The binder in this run, a nanobody, covers a mostly helical surface of a DUF1844 domain-containing protein from a Planctomycetota bacterium. Hydrophobic side chains lie along the helices, with glutamates toward one end and arginines toward the other, where a loop extends the site.

Target sequence: MAASDPGMPDPADAQPRTMTFLTFLRGLANEALIQFGSIPHPLTGERSVNLPYAAATVEILGILLDKSEGRRTPEEDEYLRTVVKSLGERLAKARAESAGTP

Starting nanobody: QVQLVESGGGSVQAGGSLRLSCAASGSTSVIPQMAWFRQAPGKGREGVAVIGDKIYYADAVKGRFTISQDNAKNTLYLQMNSLKPEDTAMYYCAATPLNFTRDSALRPENMDYWGQGTQVTVSS

Folding the sequences together gives this model.
């Protein structure tokens, strides 16, 4: 049985998918982890660091935190606040490590 | 809010078994990755086992410890068999909304929620 390409649905996946705000946020958080090199890239299995992209993804999550104020479920609120804090701390640490290396 | 409360610690003789439990409450649907860590006196916290999309174990406990959780994912377990004096430590339940893999999943700095710990003491 042939594996489908990531990002291209298998023809057998013609059924509608349910997307929620929480599922969307989880996807962005996973993207940031890949860009930090914290988890391997799902296609290649390799780790690489792209701090400018990681920073942009963290900024997007921060914008979503601001723009969704007052309209989040308790679960969405807990998730988004926690990941923005956690990934923001990771970004600050990664920047400090880069500045310490000539 | 997510709260984690450990139980099941105690004293056993070497070769014995214990089963630790961690009750999770609050917004538990946002923590797909849960873990056990331990801290021996005078040492840093170290990862013991993680359950999420996959299960990871520290080398020191492979084959002796088993991590599991109930279907609702409200309770995390650690079955500890063939206990040794070097397993003596405070054991902590931990969780994260992020999906770390392999060695990153065992790092304490990657956890966002922590329990208060339960003491395990293994005597000779």
């Amino acid at each position: 049985m042939a594996a489908s390409d990531p990002g291209m649905p298998d023809p057998a996946d013609a059924q509608p998918r349910t997307m929620t705000f929480l599922t969307f946020l989880r996807g962005l958080a996973n993207e940031a982890l890949i860009q930090f090199g914290s988890i391997p890239h799902p296609l290649t299995g390799e780790r690489s660091v792209n701090l400018p992209y990681a920073a942009a993804t963290v900024e997007i999550l921060g914008i979503l935190l601001d723009k969704s104020e007052g309209r989040r479920t308790p679960e969405e609120d807990e998730y988004l606040r926690t990941v923005v804090k956690s990934l923001g701390e990771r970004l600050a640490k990664a920047r400090a490590e880069s500045a310490g290396t000539p | 809010q997510v709260q984690l409360v450990e139980s099941g610690g105690g004293s056993v003789q070497a070769g014995g078994s214990l089963r630790l439990s961690c009750a999770a409450s609050g917004s538990t649907s946002v923590i797909p990755q849960m873990a056990w860590f331990r801290q021996a006196p005078g040492k840093g916290r170290e990862g013991v086992a993680v359950i999420g999309d996959k299960i990871y174990y520290a080398d020191a406990v492979k084959g002796r410890f088993t991590i599991s959780q109930d279907n609702a994912k409200n309770t995390l377990y650690l079955q500890m068999n063939s206990l040794k004096p070097e397993d003596t430590a405070m054991y902590y339940c931990a969780a994260t909304p992020l999906n770390f893999t392999r060695d990153s999943a065992l790092r304490p700095e990657n956890m966002d929620y922590w329990g208060q710990g339960t003491q395990v003491t293994v005597s000779s």

Every structure and verdict here comes from computation, with no affinity measured. Residues are numbered sequentially along each chain, without an antibody numbering scheme. Mutations are always in the binder, and each variant is built on and compared with the best design so far, the incumbent.

## Variant 1: L98H/S104D

In the binder's CDR3 loop, Leu98 rests against target Leu33, Val83 and Leu87, while Ser104 hydrogen-bonds to the backbone of target Ser38. With L98H/S104D, would predicted binding get stronger?

Result: Yes, it would, and both mutations carry forward. His98 keeps the leucine's contacts and adds a hydrogen bond to target Ser86, while Asp104 forms a salt bridge with target Arg47. The pose also shifts, so neither mutation can take the credit yet.

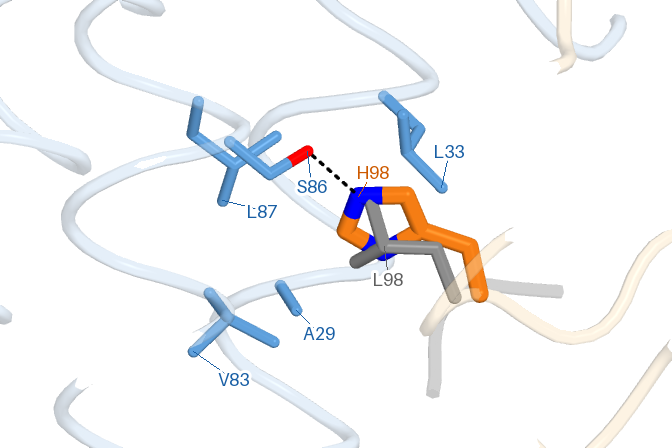
L98H beside target Leu33, Val83, Ser86 and Leu87, with the old side chain gray, the new one orange and target residues blue. Throughout, dashed lines are the polar contacts of just the one model drawn; the text goes by what most predictions agree on, which may be fewer bonds.

## Variant 2: P97V

Binder Pro97, in CDR3, touches target Thr82 and Val83. Would P97V make the modelled binding worse or better?

Result: Better, and this becomes the incumbent. Val97 nestles against target Tyr79 and Thr82, and the backbones of binder Val97 and Val30 both hydrogen-bond to target Arg26. Binder His98 loses most of its contacts. Removing proline's ring may let the loops settle more comfortably.

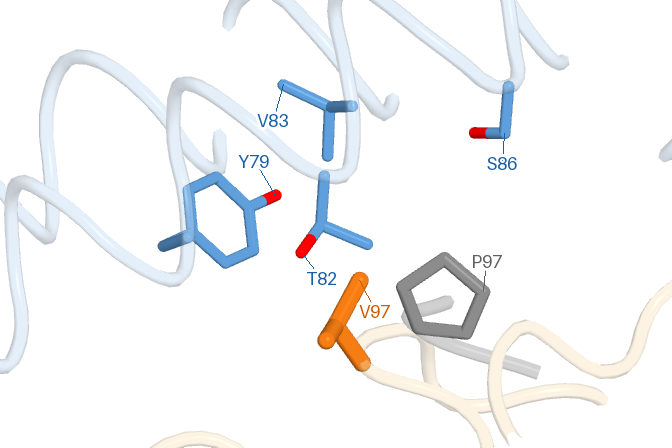
P97V with target Tyr79, Thr82 and Val83.

## Variant 3: N110T

Binder Asn110, in CDR3, hydrogen-bonds to target Arg90. Does N110T strengthen the predicted hold on the target?

Result: No, it gets far weaker, and Asn110 stays. Thr110 only grazes Arg90, probably because its hydroxyl cannot reach as far as asparagine's amide.

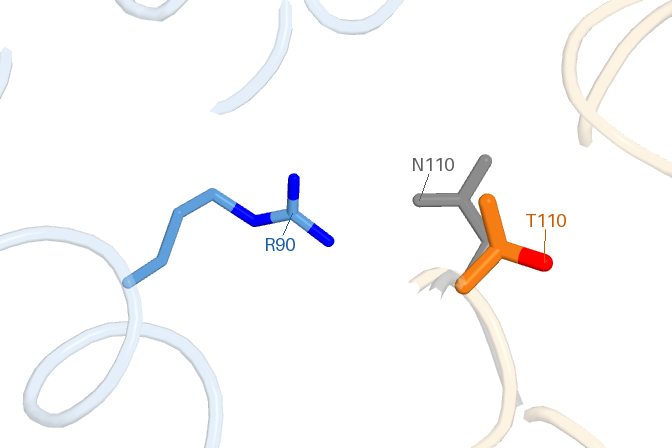
N110T with target Arg90.

## Variant 4: E109D

Binder Glu109, next door, hydrogen-bonds to target Arg90 through its backbone. If we introduce E109D, does predicted binding go down?

Result: No, it holds about steady, and the incumbent stands. Asp109 keeps the backbone bond and adds a salt bridge to target Lys93, while binder Val30 loses touch with target Tyr79. An exposed charge pair may add little when water competes for both partners.

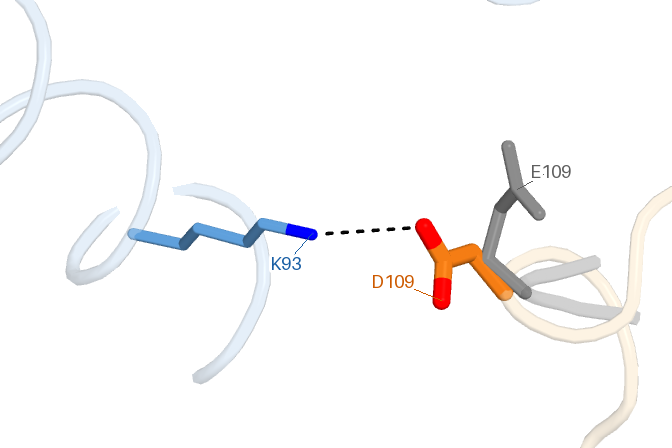
E109D with target Lys93.

## Variant 5: D104S

Binder Asp104 forms the salt bridge with target Arg47. Is returning to serine with D104S predicted to be harmful or helpful?

Result: Very harmful, apparently, so Asp104 stays. Ser104 hydrogen-bonds to both Arg47 and the target's Ser38 backbone, but neutral bonds seem a poor substitute for the charge. This suggests that S104D contributed to the first variant's gain.

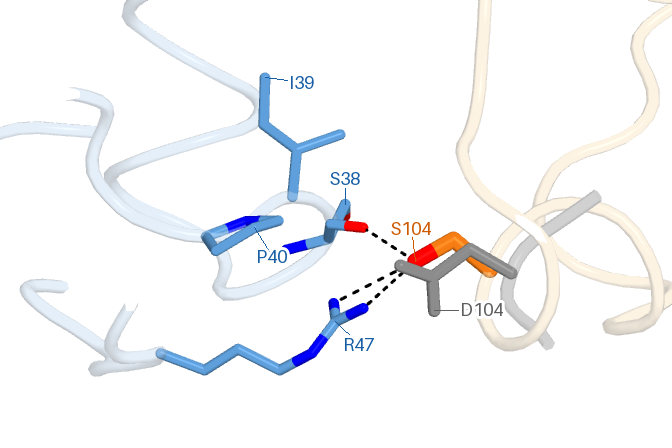
D104S with target Ser38 and Arg47.

## Variant 6: E109Y

Binder Glu109 still offers its backbone to target Arg90. If the binder carried E109Y, would computed binding get stronger?

Result: No, it would weaken, and Glu109 stays. Tyr109 lies against target Arg90 and Lys93, but the backbone bond is gone. Both acidic residues keep that bond and may better suit this positive patch.

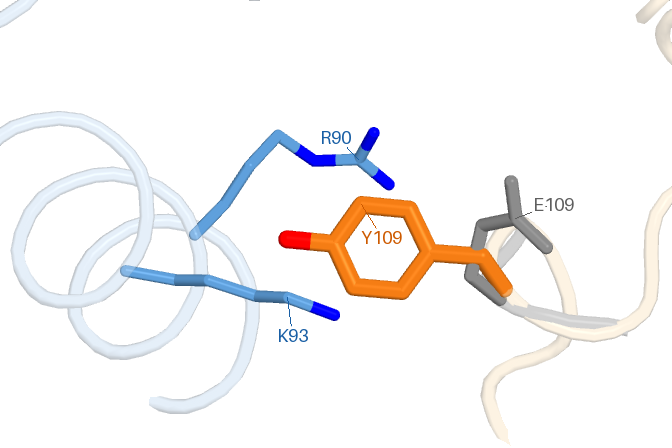
E109Y with target Arg90 and Lys93.

## Variant 7: V30Y

In CDR1, binder Val30 touches target Glu75, Glu78 and Tyr79, and its backbone bonds to target Arg26. Would V30Y leave predicted binding worse or better?

Result: Far worse, so Val30 remains. Tyr30 meets Glu78 and Tyr79 but loses Glu75 and Arg26, and binder Ser27 slips off Glu78. The ring is probably too bulky to let CDR1 sit close.

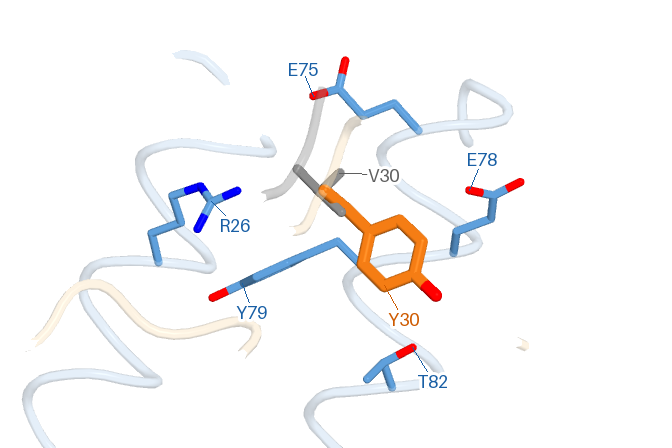
V30Y among target Arg26, Glu75, Glu78 and Tyr79.

## Variant 8: F100M/Y113H

In CDR3, binder Phe100 leans on target Leu33 and Ile39, while binder Tyr113 hydrogen-bonds to target Glu78 and Thr82. Does F100M/Y113H strengthen the modelled grip?

Result: No, it gets weaker, and neither mutation is kept. Met100 retains Ile39 but loses Leu33, and His113 hardly reaches Glu78 or Thr82. Binder Val30 also loses its bond to target Arg26. Giving up either large ring could be responsible.

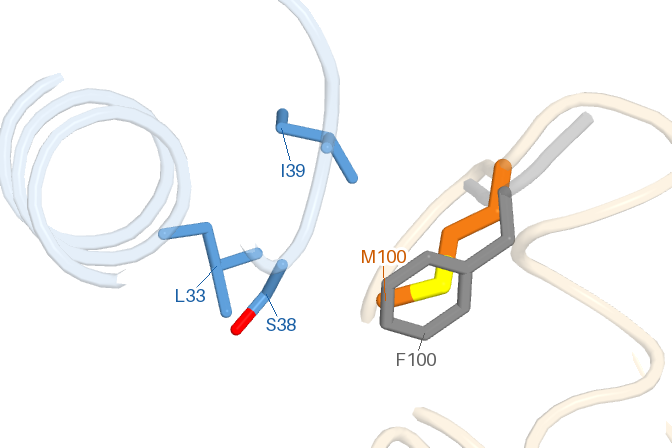
F100M with target Leu33 and Ile39.

## Variant 9: S29T/N110S

Binder Ser29, in CDR1, only brushes target Glu75, while binder Asn110 bonds to target Arg90. If we introduce S29T/N110S, does predicted binding go down?

Result: Yes, it drops sharply, and the incumbent stands. Thr29 gains a hydrogen bond to Glu75 and binder His98 regains contacts, but binder positions 109 and 110 both lose their bonds to Arg90. Given N110T, the shorter Ser110 is the likelier cause, though this pair cannot prove it.

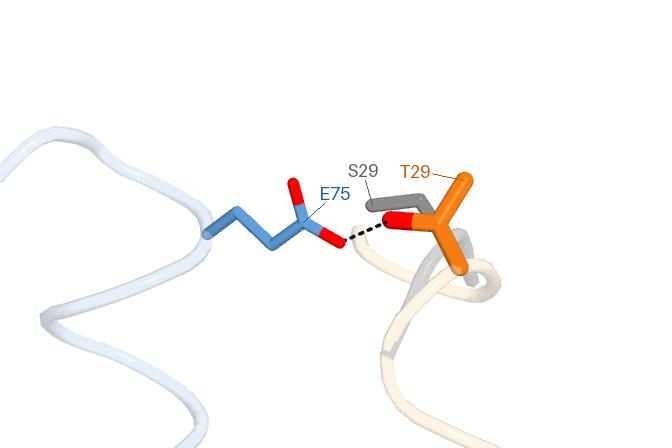
S29T with target Glu75.

## Variant 10: H98F

Binder His98 now sits against target Leu33. Is H98F harmful or helpful in the prediction?

Result: Neither, apparently, and His98 stays. Phe98 spreads across target Ala29, Leu33, Val83, Ser86 and Leu87, but backbone hydrogen bonds from binder Val30, Val97 and Glu109 disappear. The gains and losses may cancel.

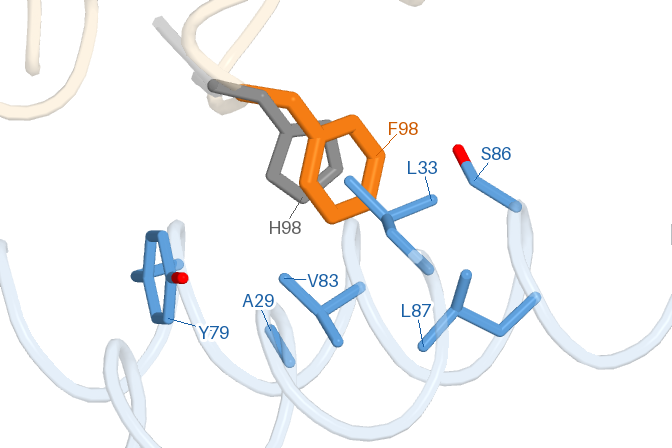
H98F among target Ala29, Leu33, Val83, Ser86 and Leu87.

## Variant 11: D104V

Binder Asp104 pairs with Arg47 on a target loop. With D104V, would predicted binding get stronger?

Result: No, it would weaken greatly, so Asp104 remains. Val104 touches target Ile39 but cannot form the salt bridge. Polar serine and hydrophobic valine both fall well short, which points to the negative charge as what matters.

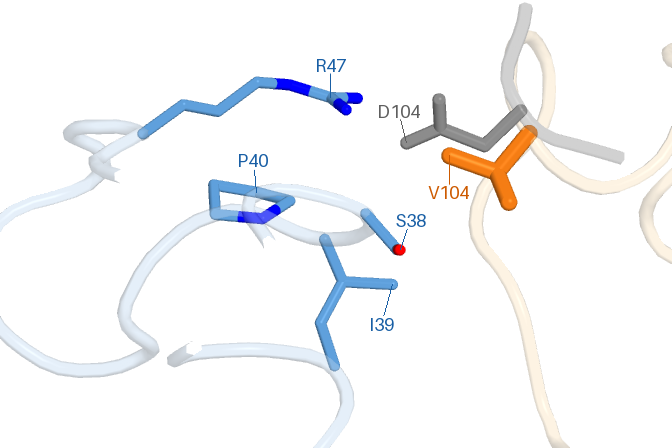
D104V with target Ile39 and Arg47.

## Variant 12: S27T

Binder Ser27, in CDR1, lies against target Glu78. Would S27T make computed binding worse or better?

Result: Better, and this is the new incumbent. Thr27 contacts target Glu75 as well as Glu78. Its extra methyl group plausibly fills a little space along the helix while the hydroxyl is preserved.

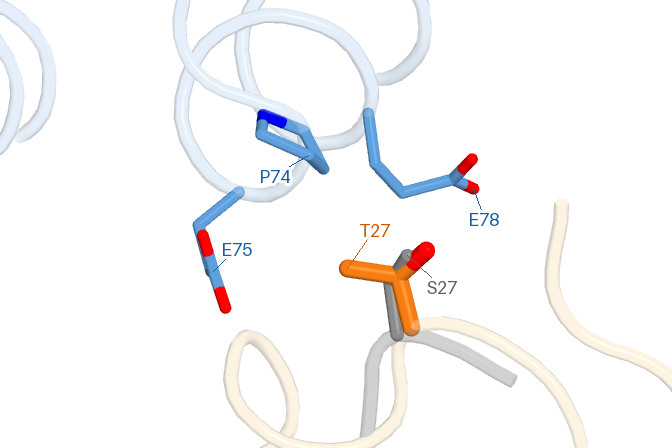
S27T with target Glu75 and Glu78.

## Variant 13: S29Y

In this incumbent, binder Ser29 hydrogen-bonds to target Glu75. Does S29Y strengthen predicted binding?

Result: No, it gets far weaker, and Ser29 stays. Tyr29 touches Glu75 without the hydrogen bond. Binder Val2, Thr27 and Val30 also lose contacts with target Glu78, Glu75 and Arg26, respectively. As at position 30, a large ring seems to unseat the loop.

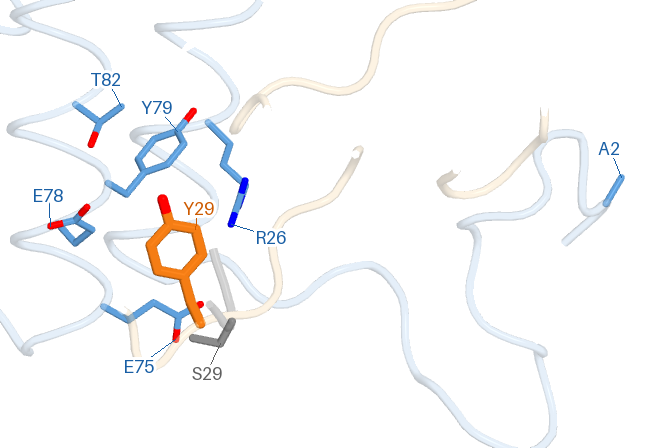
S29Y with target Arg26, Glu75 and Glu78.

## Variant 14: P32A/N99R

Neither binder Pro32 in CDR1 nor Asn99 in CDR3 has a lasting contact with the target. If we introduce P32A/N99R, does modelled binding go down?

Result: No, it stays about level, and the pair is not kept. Ala32 makes no consistent contact and Arg99 just skims target Ile39, so both positions look peripheral. Binder Val30 loses its bond to target Arg26 without an evident cost.

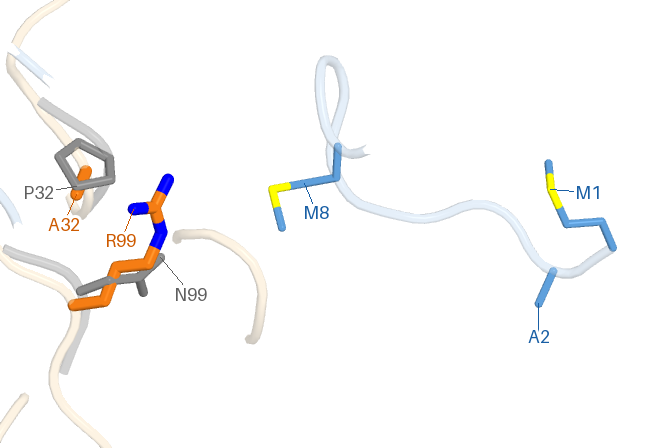
P32A/N99R with target Met1, Ala2 and Met8.

## Variant 15: H98S

Binder His98 still rests on target Leu33. Is H98S expected to be harmful or helpful?

Result: Neither, apparently, so the incumbent stands. Ser98 scarcely touches Leu33. Since both phenylalanine and serine fare about as well as histidine, this side chain seems to contribute little.

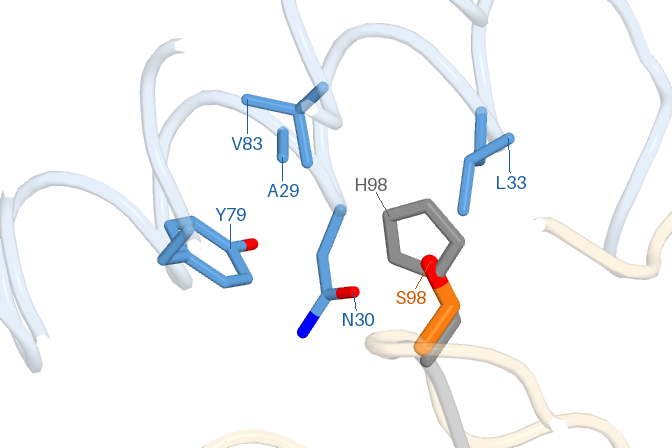
H98S with target Ala29, Leu33 and Val83.

## Variant 16: Y113F

Binder Tyr113 hydrogen-bonds to target Glu78 and Thr82. If the binder carried Y113F, would predicted binding get stronger?

Result: No, it would stay about the same, and Tyr113 remains. Phe113 loses the hydrogen bonds but lies against Thr82. The hydroxyl looks dispensable, perhaps because the ring supplies the useful contact.

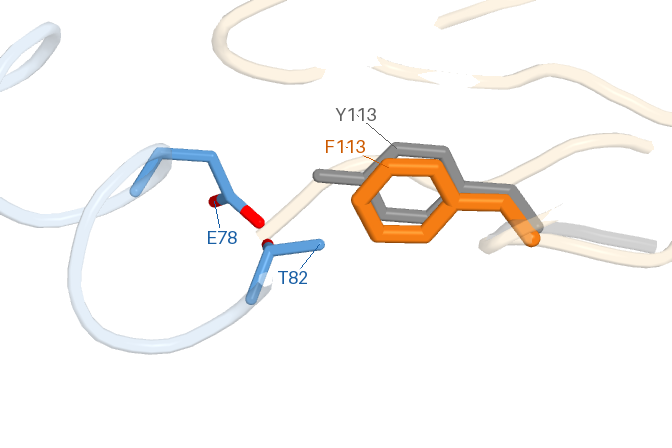
Y113F with target Glu78 and Thr82.

## What this target wants

The best design overall is variant 12, carrying S27T/P97V/H98S's parent histidine alongside Asp104, or in full, S27T/P97V/L98H/S104D. Its predicted binding is far better than the starting nanobody's, and its interface is modelled with confidence.

Final nanobody: QVQLVESGGGSVQAGGSLRLSCAASGTTSVIPQMAWFRQAPGKGREGVAVIGDKIYYADAVKGRFTISQDNAKNTLYLQMNSLKPEDTAMYYCAATVHNFTRDDALRPENMDYWGQGTQVTVSS

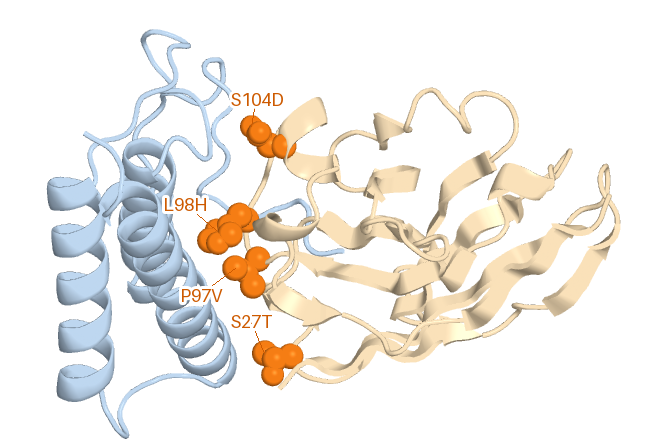
The final complex, with the target pale blue, the binder pale orange and side chains that differ from the start as orange spheres.

At the target's basic end, the predictions favor a negative charge at binder position 104, facing target Arg47, and asparagine at 110, reaching target Arg90. Either acidic residue serves at 109.

Along the helices, they favor compact binder side chains: Thr27, Ser29 and Val30 around target Glu75 and Glu78, and Val97 against target Tyr79 and Thr82. Binder Phe100, over target Leu33 and Ile39, and tyrosine or phenylalanine at 113 look worth keeping, though the evidence for those rings comes from a paired change. Position 98 is tolerant.

The changes to avoid, by these predictions, are tyrosine at binder positions 29, 30 or 109, a neutral residue at 104, and a shorter side chain at 110.